Redesigning a minibinder against a Sphingomonas GAF domain-containing protein

Our target is a GAF domain-containing protein from Sphingomonas.

Target sequence: MVTEAVRIATLKGYDVLDTTAEPAFDALAHRIATTFAVRSAVVSFIDEDRQWYKARHGVDDPSVHRSLSFCTHSLDSDDVTVVPDARSHPMFRSSPFVTGTAGIRFYAAAPIKALNRARLGTVCIFDPHPRAEGMSEREKRHLSSFAAHVVELLEARRNASRFRARAAGASF

Starting minibinder, 82 residues: MSEEEREFMDRNSKKMVIKVGLIIMDTSLTDEEIADFIEEAIKDDKLTENVREFLRELAEKVKAGENRLDLFNQALDFYFEL

Every structure here is computed, as is every verdict on whether a swap strengthens, weakens or preserves binding; nothing is measured.

Round 1. We begin with arginine in place of Ile18, which sits on the binder's first helix against the target's His149, Glu152 and Leu153. Predicted affinity falls sharply, so the starting design remains the parent sequence, the one we build on. The variant cannot be placed reliably on the target, leaving no new contacts to inspect. A long, charged side chain probably fits poorly beside Leu153, even with a glutamate nearby.

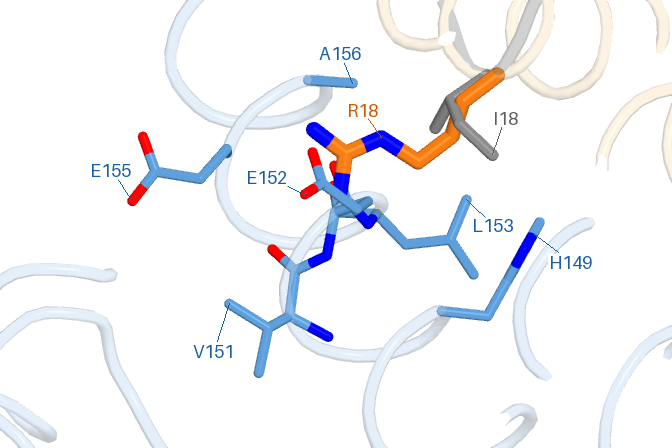
Arginine (new, orange) in place of Ile18 (old, gray), overlaid on the parent's pose, with target residues including His149, Glu152 and Leu153 in blue. Only one of the repeated predictions is pictured each time, with dashes for its possible hydrogen bonds; the discussion ignores those that don't recur across predictions.

Round 2. Next comes leucine in place of Ile18, facing the same target trio of His149, Glu152 and Leu153. The variant ranks far lower and is dropped. Its position on the target is uncertain. Leucine matches isoleucine in size and is similarly hydrophobic, but it branches farther from the backbone, which suggests that shape matters here.

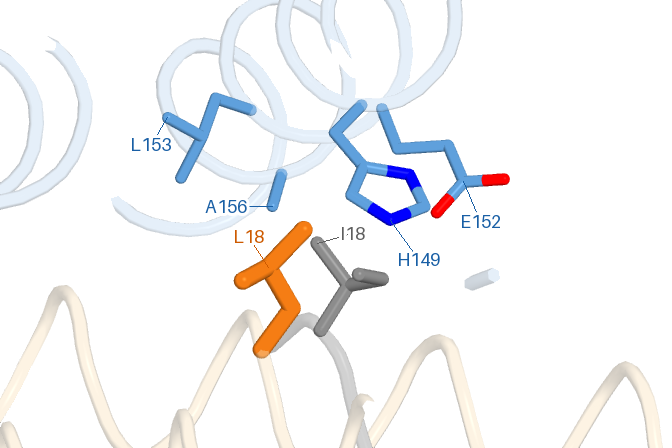
Leucine in place of Ile18, with the target's His149, Glu152, Leu153 and Ala156.

Round 3. On the binder's fourth helix, we have glutamate in place of Asn73, a residue that only grazes the target's Arg31. The modelled interaction gets much weaker, and Asn73 stays. No dependable complex emerges, so the cause is unclear, but an opposite charge near an arginine is evidently no guarantee of a gain.

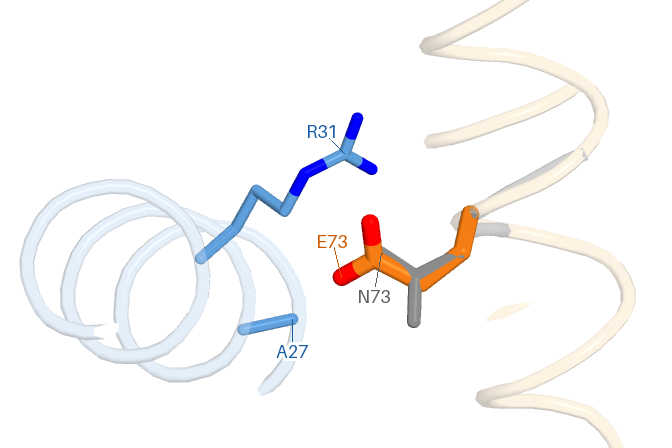
Glutamate in place of Asn73, overlaid on the parent's pose, near the target's Ala27 and Arg31.

Round 4. Now consider histidine in place of Ile18, again where the binder meets the target's His149, Glu152 and Leu153. Predicted affinity falls steeply, and the parent sequence is unchanged. The binding arrangement is again unresolved. A flat, polar ring is plausibly a poor substitute for a compact, branched hydrocarbon.

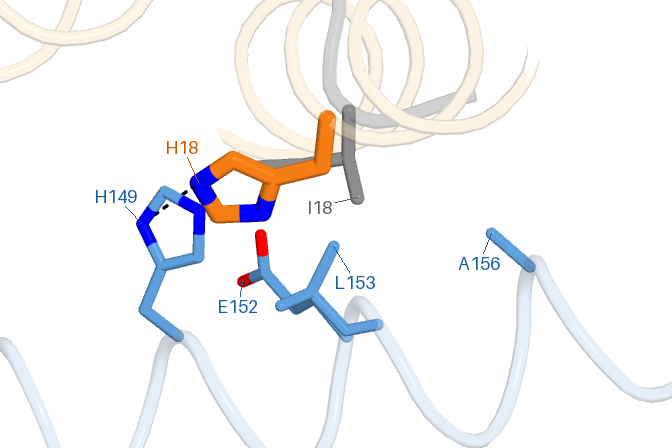
Histidine in place of Ile18, beside the target's His149, Glu152, Leu153 and Ala156.

Round 5. This round puts asparagine in place of Leu76, which reaches from the fourth helix to the target's Leu28, Arg31 and His149. The design ranks lower, so we keep leucine. Asn76 only brushes the target's Ala27 and Arg31. Elsewhere, the binder's Tyr79 gains a hydrogen bond to the target's His149, while the binder's Asp26 and Phe72 gain packing against Arg164 and Pro23, respectively. Binder Met25 loses target Ala24, and binder Phe80 loses target Ser145. The gains apparently cannot make up for leucine's hydrophobic packing.

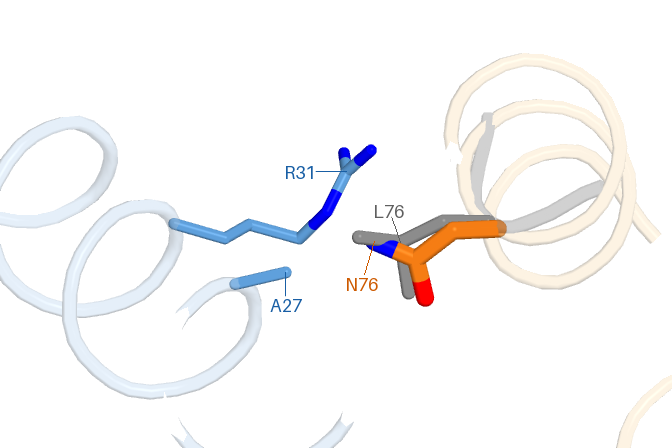
Asparagine in place of Leu76, with the old binder overlaid on the new pose, near the target's Ala27 and Arg31.

Round 6. Here is phenylalanine in place of Asn73, whose contact with the target's Arg31 is only glancing. Predicted affinity falls a long way, and the swap is discarded. There is no trustworthy structure to explain why. Since an acid and an aromatic ring fare alike, this position may need a small, neutral, polar residue.

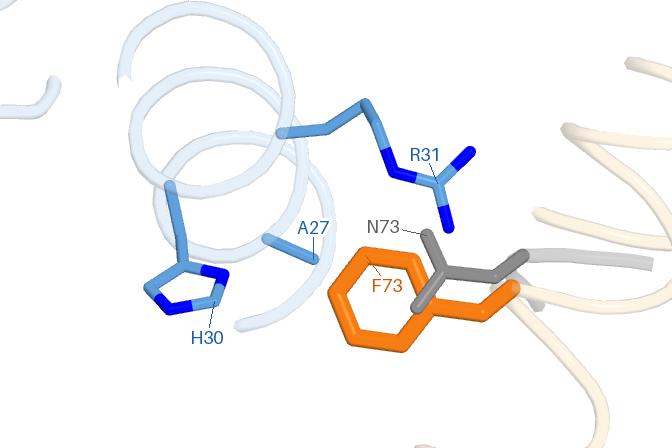
Phenylalanine in place of Asn73, with the target's Ala27, His30 and Arg31.

Round 7. One helical turn along, we try tryptophan in place of Asp77, which forms a salt bridge with the target's Arg31. The result is a far weaker modelled interaction, and aspartate is retained. We cannot say where this variant sits. Losing the charge pair is a likely cost, and the bulky ring may add to it.

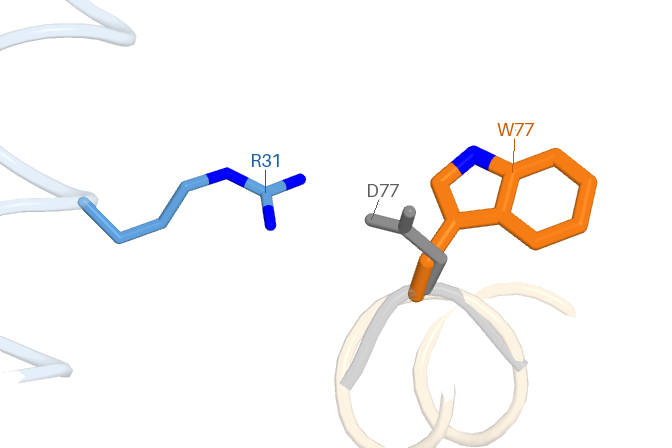
Tryptophan in place of Asp77, overlaid on the parent's pose, beside the target's Arg31.

Round 8. We return to the contact with the target's Leu28, Arg31 and His149, with glutamine in place of Leu76. Predicted affinity falls, and the parent sequence stands. Gln76 rests against the target's Ala27 and hydrogen-bonds to Arg31, but no longer engages Leu28 or His149. The binder's Ser28 gains a hydrogen bond to target Arg164, binder Phe80 trades target Ser145 for Leu28 and Arg31, and binder Met25 loses target Ala24. Both amides rank below leucine, so this spot seems to prefer a nonpolar side chain, even when a hydrogen bond is available.

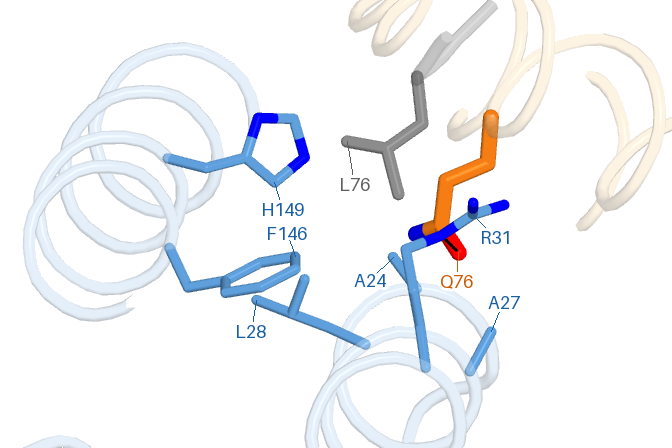
Glutamine in place of Leu76, among target residues including Ala27, Leu28, Arg31 and His149.

Round 9. Back on the first helix, the swap is phenylalanine in place of Met25, which lies against the target's Pro23 and Ala24. This ranks far lower, and methionine stays. The prediction settles on no convincing arrangement. Perhaps flexible methionine molds itself to these small residues in a way a rigid ring cannot.

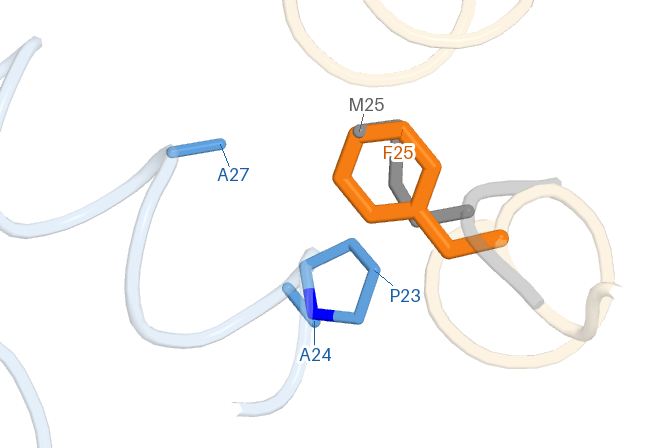
Phenylalanine in place of Met25, with the target's Pro23, Ala24 and Ala27.

Round 10. What about glutamate in place of Asp77, the salt-bridge partner of the target's Arg31? The modelled interaction gets much weaker, so the swap is not kept. The complex is too uncertain to read contacts from. Glutamate preserves the charge and adds just one methylene group, suggesting that side-chain length matters here and charge alone is insufficient.

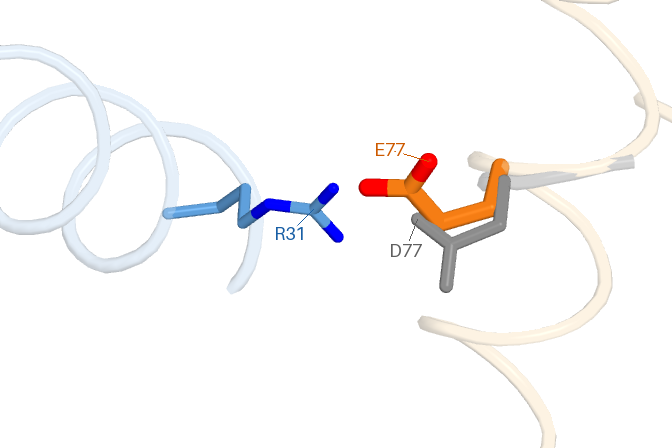
Glutamate in place of Asp77, overlaid on the parent's pose, with the target's Arg31.

Round 11. We turn to tyrosine in place of Leu22, a first-helix residue touching the target's Leu153, Ala156 and Arg157. Predicted affinity rises sharply, and this variant becomes the parent sequence. Tyr22 keeps those contacts, reaches the target's Ala24 and Ala160, and hydrogen-bonds to Glu22 in a target loop. The ring probably fills space that leucine leaves open while the hydroxyl finds a polar partner, though this swap cannot separate the two effects.

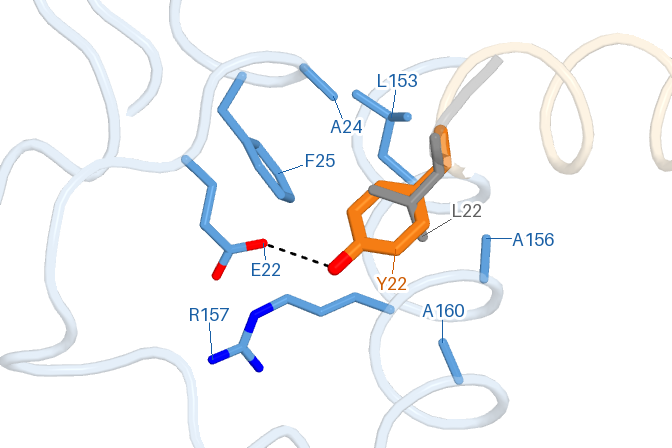
Tyrosine in place of the binder's Leu22, with target residues including Glu22, Ala24, Leu153, Ala156, Arg157 and Ala160.

Round 12. With Tyr22 carried forward, we try phenylalanine in place of Tyr79, which leans from the fourth helix onto the target's His149. Predicted affinity is essentially unchanged, and Tyr79 remains. Phe79 makes the same contact, so the hydroxyl appears to contribute little.

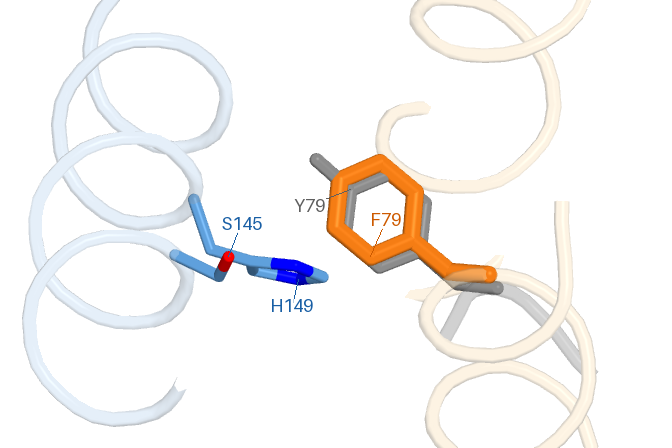
Phenylalanine in place of Tyr79, near the target's Ser145 and His149.

Round 13. Next is tyrosine in place of Phe72, a fourth-helix ring covering the target's Ala24 and Ala27. The two designs rank about level, so the parent sequence keeps phenylalanine. Tyr72 preserves the packing and adds a hydrogen bond to the backbone of Ala24. That bond may merely repay the cost of taking the hydroxyl out of water.

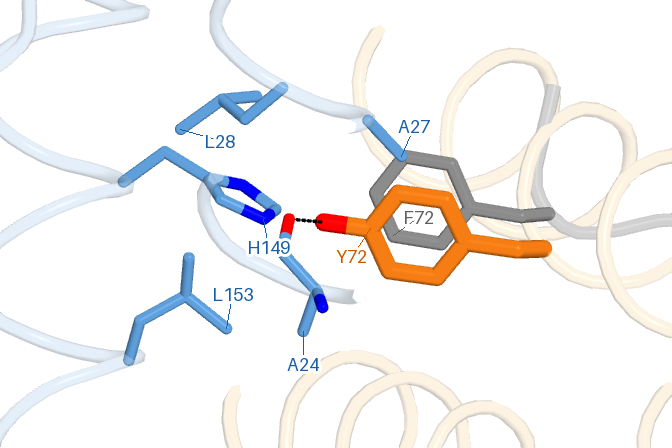
Tyrosine in place of Phe72, with target residues including Ala24, Ala27 and Leu28.

Round 14. This time we have valine in place of Ile18, the binder's contact with the target's His149, Glu152 and Leu153. The modelled interaction gets stronger, and Val18 joins Tyr22 in the parent sequence. Valine touches the same residues, so the contacts alone do not explain the gain. Unlike arginine, leucine and histidine, it shares isoleucine's branch at the beta carbon, and its smaller size may ease a tight fit. Bear in mind that those other swaps were made without Tyr22.

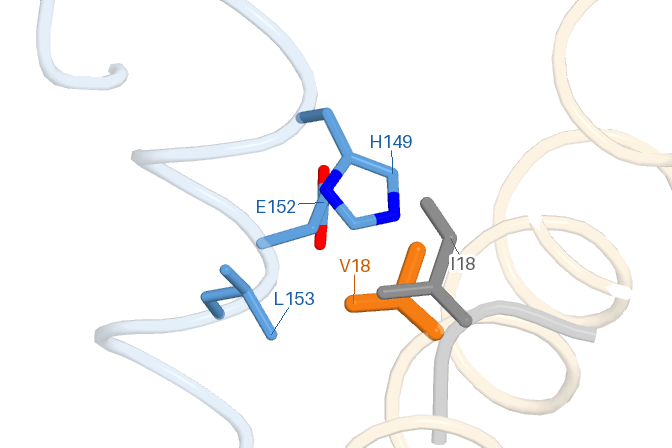
Valine in place of Ile18, with the target's His149, Glu152 and Leu153.

Round 15. In a binder loop, we put valine in place of Leu29, which has no consistent contact with the target. Predicted affinity holds about steady, and the swap is left behind. Val29 does meet the target's Phe163, but this contact seems too peripheral to matter.

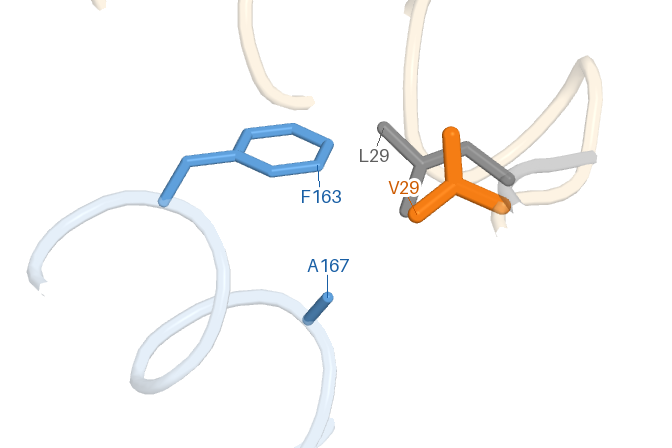
Valine in place of Leu29, near the target's Phe163 and Ala167.

Round 16. Now take serine in place of Phe72, the ring lying over the target's Ala24 and Ala27. The variant ranks lower, and Phe72 stays. Ser72 makes no lasting contact with the target, and the binder's Lys15 also loses touch with the target's Glu152. Since tyrosine is tolerated here, the likely explanation is the loss of the ring's broad packing surface.

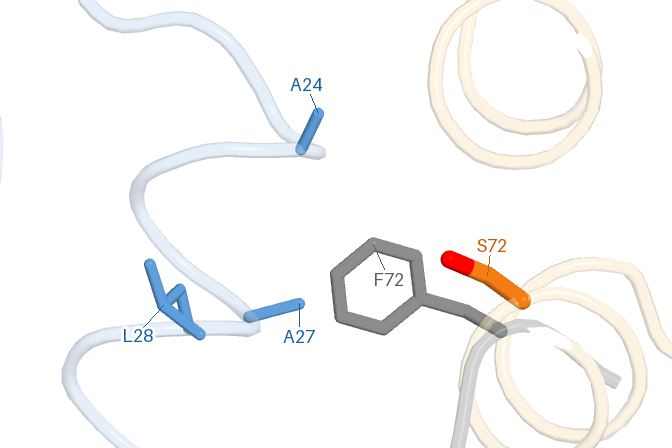
Serine in place of Phe72, with the target's Ala24, Ala27 and Leu28.

The best design overall carries tyrosine in place of Leu22 and valine in place of Ile18. It ranks far higher than the starting design, and its interface is predicted with confidence.

Final sequence: MSEEEREFMDRNSKKMVVKVGYIIMDTSLTDEEIADFIEEAIKDDKLTENVREFLRELAEKVKAGENRLDLFNQALDFYFEL

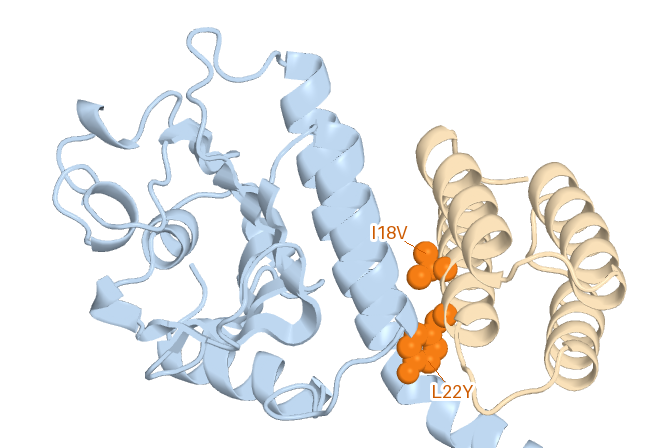
The whole final complex, with the target in pale blue, the binder in pale orange and the changed side chains, Val18 and Tyr22, as orange spheres.

So what does this target want from a binder? In the models, the binder's first and fourth helices carry the interface. On the first, the predictions favor a small, beta-branched valine at position 18 against the target's His149, Glu152 and Leu153. They favor tyrosine at 22, spanning from the target's Glu22 and Ala24 to the helix bearing Leu153 and Ala160, and flexible methionine at 25 over Pro23 and Ala24.

On the fourth helix, they favor an aromatic ring at 72 and hydrophobic leucine at 76, while either tyrosine or phenylalanine serves at 79. Around the target's Arg31 they favor short polar side chains: Asn73, which hydrogen-bonds to it in the final model, and Asp77, which supplies the salt bridge. The binder's Asp26 also pairs with target Arg164, and binder Phe80 nestles against His142, Ser145 and Phe146, though neither position is tested by a swap.

The predictions argue against arginine, leucine or histidine at binder position 18, phenylalanine at 25, serine at 72, polar amides at 76, and longer or bulkier residues at 73 and 77. They also give no reason to assume that a conservative swap is safe, or that an extra contact will raise predicted affinity.